Engineer: The target is a DUF3885 domain-containing protein from Terribacillus: MNQLESYLETNFKGVNLIDSFEDYQLKLHLMLEKEQYQLDENEDINLSYFNSVYSNAKQIMNDLISDQDDLTFIIQISKEPFQNYKKLNIISKFITNARLTYKLKFKEELNEIQRFSLDCKKEDIKIDYIVRSICNQDFPELAPRLKEYQGSVPEIFILNKTTGIIIHLYDDRGCFILFKNEEQLNQYHKKYEDLILEE

The starting design is an 81-residue minibinder: MKGIRIHRLRRRFLGGRYAHVMIRDSPEGMTVDSSLTGYSPADAAELRAAFQAIVDRNPDDADAALREMEAAIDAVEERLR

This is the structural model for those sequences.
């Protein structure tokens, strides 16, 4: 069991980053823009929508991550059939110093998922580029953009080990934030009340 | 509503199957498109027919439509397990 798996087992019981977060109770599900639409009536990109999404996603990231925090930056992708482990440049696009790629950890999960992780600081990752890439993923007109790989899109997680928070921005519609304890949940529930997706 | 909302559902399953469903929710109506990787032609046709029927009976509620589509995918996957 690697350090990431041990941390998750200890601090986020039942969370493995492969299954949905449905059963984890100490979480928020936020919508990044509740009122606008992705395309206008002419089927063109609504930039007002995407600018709001980028602003809100960046604000959430900056609220939850301080410069001194110890992070693990995680990318998961589908395993390609008939390929041995393949070094991918996908994670290097999000890192400010290419030499950090020597510190990458790799694990294959369930023979179907390749997980790349990097223990790092906030300054080591390009938060604006990460946000834009994820939020643009389904809109070919926009750049930068995460692209489908073997029929699926890479999944990105940020684990803040200092505060015990997991951040998962999954696309332009929203993100999940997982907490270790109820006190943190209540604090951020109040802060993000206007963005919470009601079930 | 002025504009088009894009609703999406993605599911990955053991055995290399991947389902991606997209609903375009516009003033002119609701449409659905899908990418079904790793499914047999018969299972893909079954799912696409189900998705269309779900949209037809949920013309004003894309979230309800997606929940029903997720259930339809799960039903096919349970049979394939």
């Amino acid at each position: 069991m690697n350090q990431l798996e041990s941390y998750l087992e200890t601090n986020f019981k039942g969370v493995n980053l492969i299954d949905s977060f449905e059963d984890y109770q100490l979480k928020l599900h936020l919508m990044l823009e509740k009122e606008q639409y992705q395309l206008d009536e002419n089927e063109d990109i609504n930039l007002s929508y995407f600018n709001s999404v980028y602003s809100n996603a960046k604000q959430i990231m900056n609220d939850l991550i301080s410069d001194q925090d110890d992070l693990t930056f995680i990318i998961q992708i589908s395993k390609e059939p008939f390929q041995n482990y393949k070094k991918l440049n996908i994670i290097s696009k999000f890192i400010t110093n290419a030499r950090l790629t020597y510190k990458l950890k790799f694990k294959e999960e369930l023979n179907e998922i390749q997980r790349f992780s990097l223990d790092c600081k906030k300054e080591d990752i390009k938060i604006d580029y990460i946000v834009r890439s994820i939020c643009n993923q389904d809109f070919p007109e926009l750049a930068p953009r995460l692209k489908e790989y073997q029929g699926s899109v890479p999944e990105i997680f940020i684990l803040n080990k200092t505060t015990g928070i997991i951040i998962h921005l999954y696309d332009d519609r929203g993100c999940f934030i997982l907490f270790k304890n109820e006190e943190q949940l209540n604090q951020y529930h109040k802060k993000y009340e206007d963005l919470i997706l009601e079930e | 509503m002025k504009g088009i909302r894009i609703h999406r559902l993605r599911r990955r399953f053991l055995g290399g199957r991947y389902a991606h469903v997209m609903i375009r929710d516009s003033p002119e109506g609701m449409t659905v498109d899908s990418s079904l990787t790793g499914y047999s032609p018969a299972d893909a046709a079954e799912l696409r027919a189900a998705f269309q029927a779900i949209v037809d009976r949920n013309p004003d509620d894309a979230d309800a439509a997606l929940r029903e589509m997720e259930a339809a995918i799960d039903a096919v996957e349970e049979r394939l397990r």

Where do they meet?

Analyst: Mostly at acidic target loops. The binder's Ile4 and Ile6 lie along target Gln38 and Leu39, while its Arg8, Arg10 and Arg12 reach target Asp138, Glu155, Asp171 and Asp172. Every structure and outcome here is predicted, and nothing is measured.

Engineer: Do the binder mutations I6L, R12H and F13R improve, impair or maintain binding?

Analyst: They likely impair it greatly. His12 trades a salt bridge with target Glu155 for a hydrogen bond to Ser78. Leu6 shifts its packing from target Gln38 to Phe139, and Arg13 finds no lasting partner. No single mutation can be blamed.

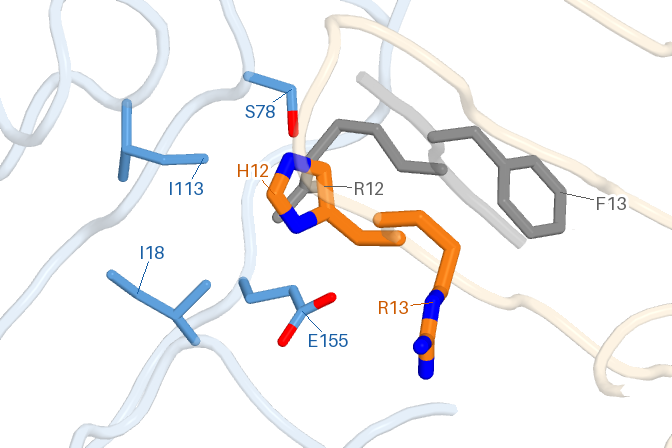
R12H and F13R near target Ser78 and Glu155, with old side chains gray, new ones orange and target residues blue. These views use one predicted model apiece and draw its polar contacts as dashes; the text counts only contacts that most of the models share.

Engineer: Is S35R favourable?

Analyst: Yes, predicted favourable, and it becomes the running best. Ser35, on the third strand, had no steady partner. The longer, positive arginine forms a salt bridge with target Glu148, which probably explains the gain.

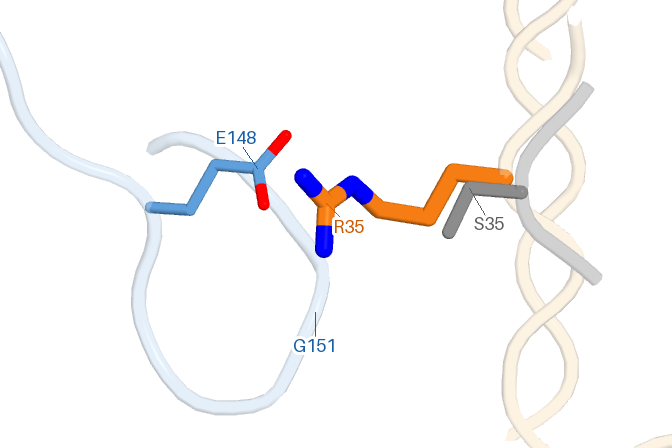
S35R near target Glu148 and Gly151.

Engineer: True or false: R5K with E28S changes binding very little.

Analyst: False; predicted binding improves, and both carry forward. Lys5 rests against target Tyr37 as arginine did, and loop position 28 stays off the interface, so the contacts don't explain why.

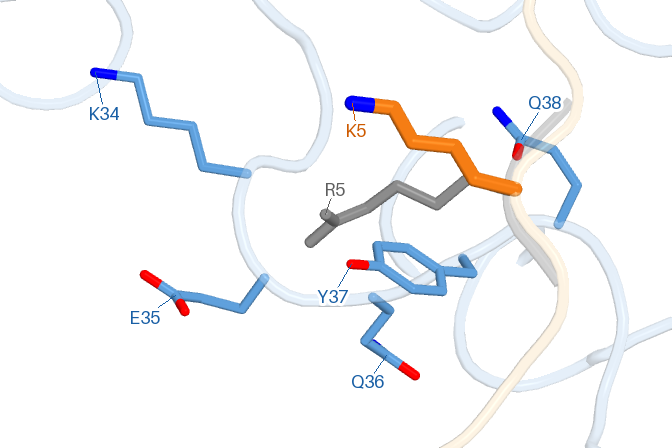
R5K near target Tyr37 and Gln38.

Engineer: Should I4Y, H20N and R35N enhance or reduce affinity?

Analyst: A large reduction is expected. The mutant has no reliable placement, so its contacts are unknown. It replaces Ile4, which nestled against target Leu39 and Glu43, and the arginine paired with Glu148; either could matter.

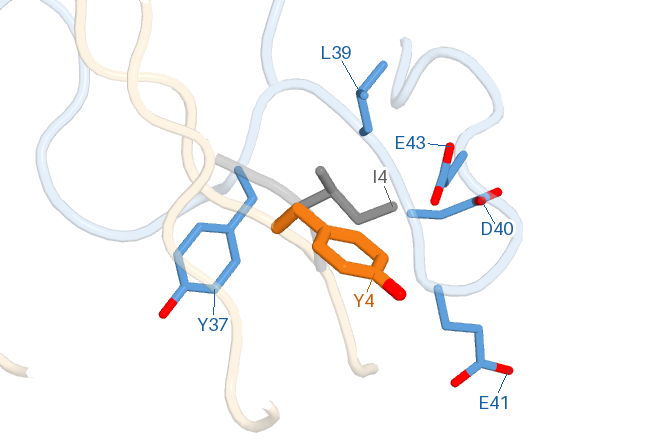
I4Y near target Leu39 and Glu43.

Engineer: Does the R8M, F13D mutant bind better or worse than the running best?

Analyst: Much worse, by prediction. Arg8 formed salt bridges with target Asp138 and Asp172 and lay against Phe139. Neutral Met8 touches only target Arg173, Asp13 holds nothing, and the binder shifts. The lost charge is a plausible cause, though not isolated.

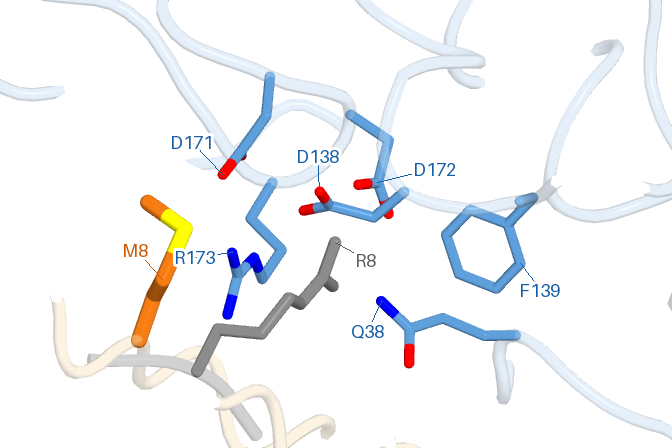
R8M near target Asp138, Asp172 and Arg173.

Engineer: Is binding preserved, improved or reduced after G3S, R10D and L14Y?

Analyst: Sharply reduced in the model. Asp10 loses arginine's salt bridges to target Asp138 and Asp171, and may repel them. Ser3 meets target Tyr37, while Tyr14 leaves target Leu110 and Glu112 for Asp19.

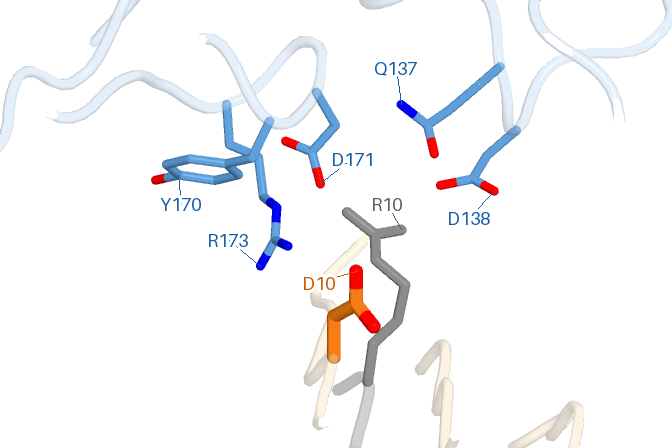
R10D near target Asp138 and Asp171.

Engineer: What is your estimate for T37P?

Analyst: It likely impairs binding severely. The binder's Thr37 sat against target Gly151; proline loses that contact, and the binder docks differently. Lacking a backbone NH, proline may distort the third strand.

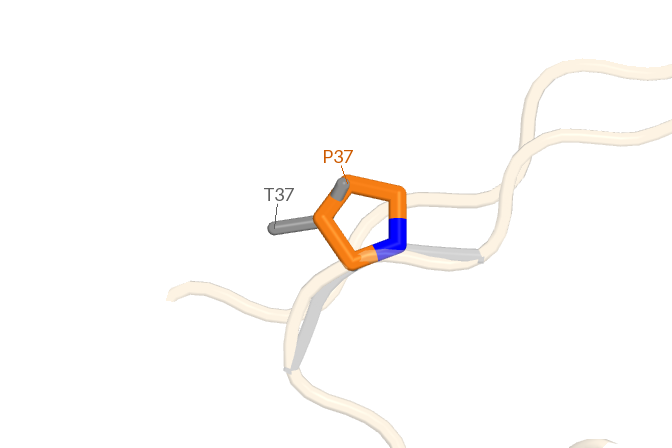
T37P, with the old binder laid onto the new pose and no target residue close enough to draw.

Engineer: Would R10I be a favourable change?

Analyst: No, it is predicted to be strongly unfavourable. Isoleucine only grazes target Asp171, and both of Arg10's salt bridges go. The binder's Arg8 picks up Asp171, apparently without making up the loss.

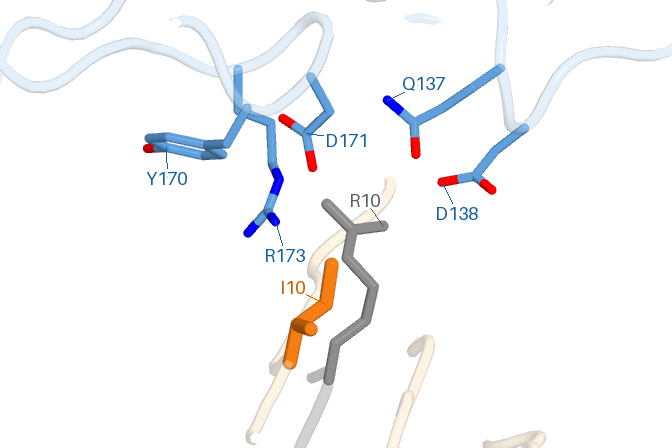
R10I near target Asp138, Asp171 and Arg173.

Engineer: True or false: I4K with T37N leaves binding about the same.

Analyst: False; computed binding deteriorates greatly. Lys4 gains a salt bridge to target Glu43 but stops packing against Leu39. Asn37 hydrogen-bonds to target Gly151's backbone, while binder Tyr18 loses touch with that glycine. The new polar bonds may not repay the lost packing.

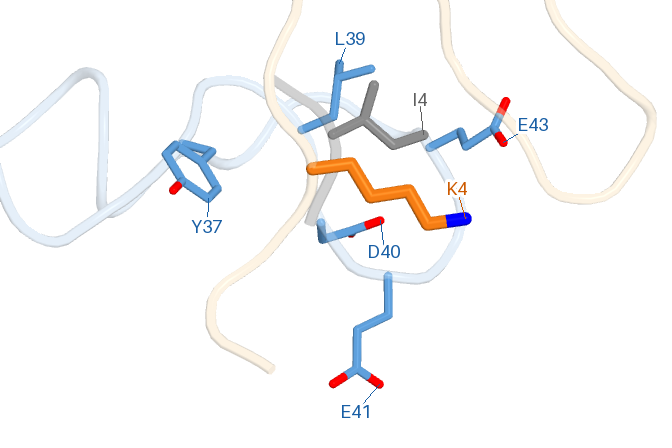
I4K near target Leu39, Glu41 and Glu43.

Engineer: Are K5Q and R10H affinity-enhancing or affinity-reducing?

Analyst: Expected to be reducing. Gln5 keeps the contact with target Tyr37. His10, shorter and mostly neutral, only brushes the aspartates that arginine paired with, making it the likelier cause.

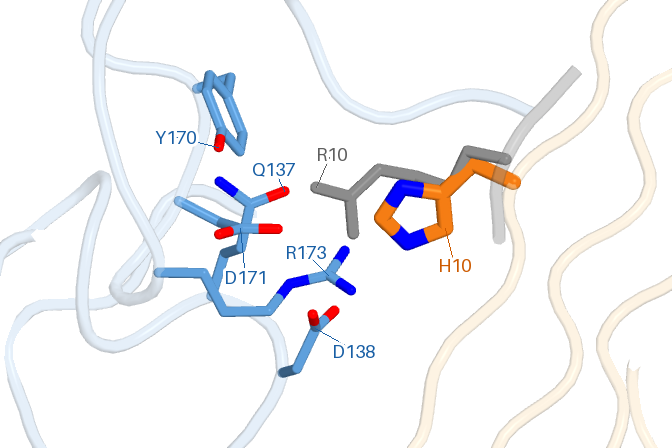
R10H near target Asp138 and Asp171.

Engineer: If I order the K2R, K5W, R10T mutant, should it bind better or worse?

Analyst: Better, as modelled, and it becomes the running best. Lys5 touched only target Tyr37, but the broad tryptophan ring also contacts Met31, Gln38, Tyr49 and Arg173. Arg2 settles against Tyr37 too. Thr10 has no steady partner, so Arg10's salt bridges are dispensable here. The added packing probably compensates, though tryptophan's share isn't isolated.

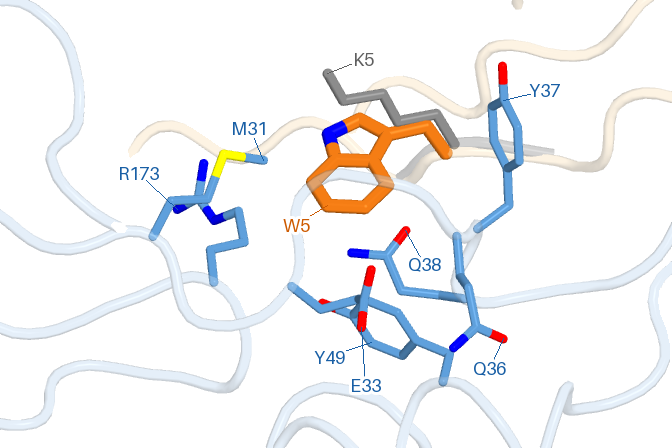
K5W near target Met31, Tyr37, Tyr49 and Arg173.

Engineer: Do L14V, H20Q and R35Q preserve, improve or reduce binding?

Analyst: A large reduction is predicted. The shorter Val14 loses target Leu110 and Glu112, and Gln20 loses histidine's hydrogen bond to Asp138. Gln35 swaps the salt bridge with target Glu148 for a hydrogen bond to Gly151's backbone. Any of these could contribute.

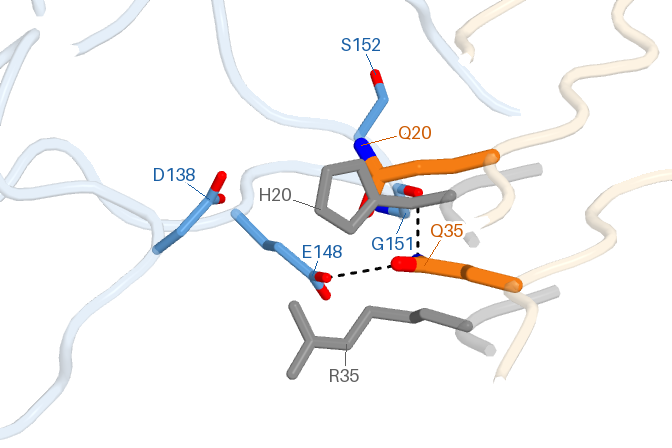
R35Q and H20Q near target Asp138, Glu148 and Gly151.

Engineer: How would you estimate I4M with I6L?

Analyst: They likely impair binding badly, and the binder's position becomes uncertain. Both isoleucines touched target Leu39 and made backbone hydrogen bonds to that loop. The replacements are still hydrophobic, so isoleucine's branched shape, which favours an extended backbone, may matter.

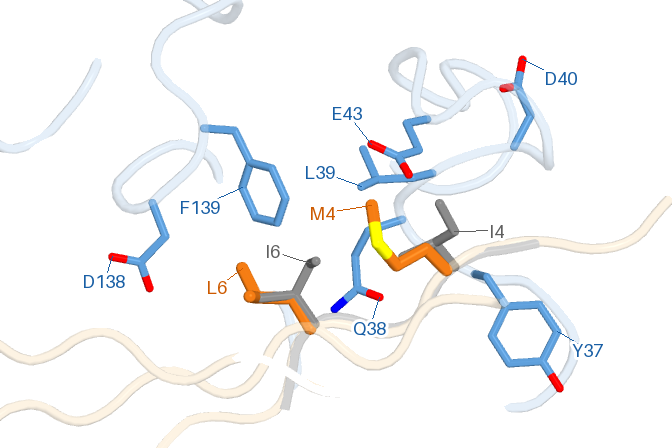
I4M and I6L near target Gln38, Leu39 and Phe139.

Engineer: Are M1V, I6L and G15A favourable?

Analyst: No, highly unfavourable in the prediction. The binder docks differently, with position 1 leaving target Glu41 for His29 and Glu199. Leu6 loses its partners, and Ala15 loses glycine's backbone hydrogen bond to target Glu112. Every mutant containing I6L has fared poorly, but none has it alone.

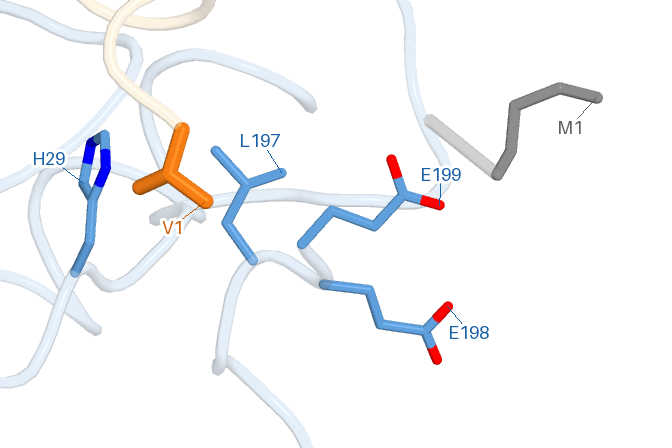
M1V near target His29 and Glu199, with the old binder laid onto the new pose.

Engineer: True or false: I4W makes little difference.

Analyst: False; predicted binding falls steeply, and no dependable binding mode emerges. Ile4 fitted against target Leu39 and Glu43 while its backbone paired with Gln38 and Leu39. A bulky ring may disturb that close fit.

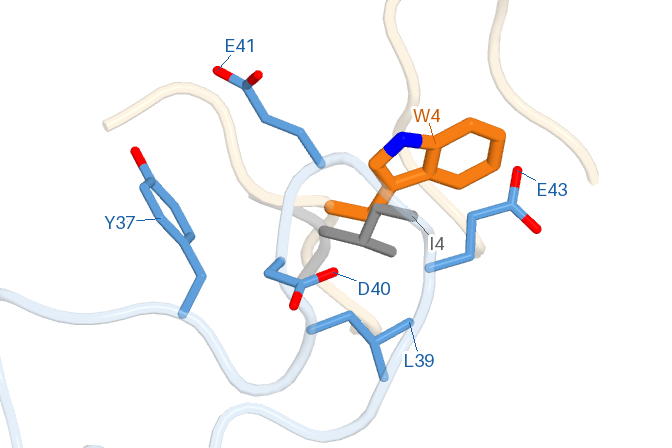
I4W near target Leu39 and Glu43.

Engineer: Would I6Q with R8I enhance or reduce affinity?

Analyst: They are expected to reduce it greatly. Polar Gln6 loses the packing against target Leu39, and Ile8 cannot form salt bridges with Asp138 and Asp172. Both keep their backbone hydrogen bonds, yet the binder shifts, suggesting that side chains help hold it in place.

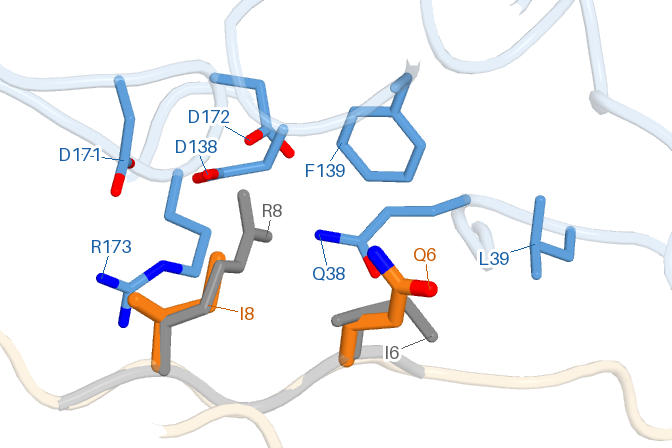
R8I and I6Q near target Leu39, Asp138 and Asp172.

Engineer: Which design is best overall?

Analyst: The one carrying K2R, R5W, R10T, E28S and S35R: MRGIWIHRLTRRFLGGRYAHVMIRDSPSGMTVDSRLTGYSPADAAELRAAFQAIVDRNPDDADAALREMEAAIDAVEERLR

It is predicted to bind far better than the start, with a confidently modelled interface.

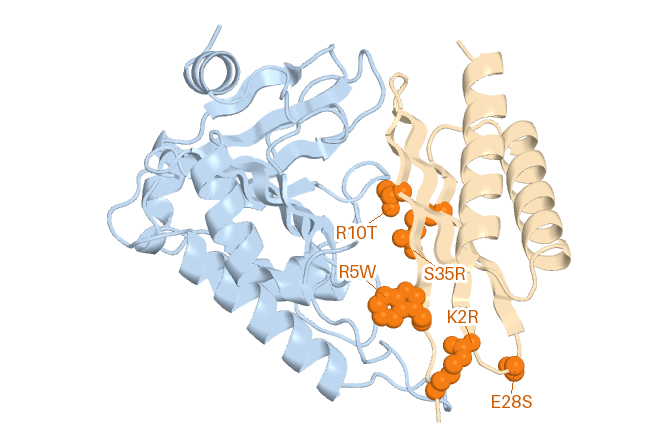
The final complex, target pale blue and binder pale orange, with side chains that differ from the start as orange spheres.

Engineer: What does this target want from a binder?

Analyst: The predictions favour hydrophobic packing and backbone pairing along target Tyr37 to Leu39, using isoleucine at binder positions 4 and 6 and tryptophan at 5. They also favour arginines facing target acids: Arg8 for Asp138 and Asp172, Arg12 for Glu155, and Arg35 for Glu148. Binder Leu14 and Gly15 hold target Glu112, and Thr37 meets Gly151. Only positions 4, 10, 35 and 37 are changed singly, so the other preferences are less certain.

They disfavour tryptophan at 4, proline at 37 and probably neutral residues at 8. Replacing Arg10 succeeds only with threonine, alongside Trp5 and Arg2, so its salt bridges look costly to lose without new contacts elsewhere.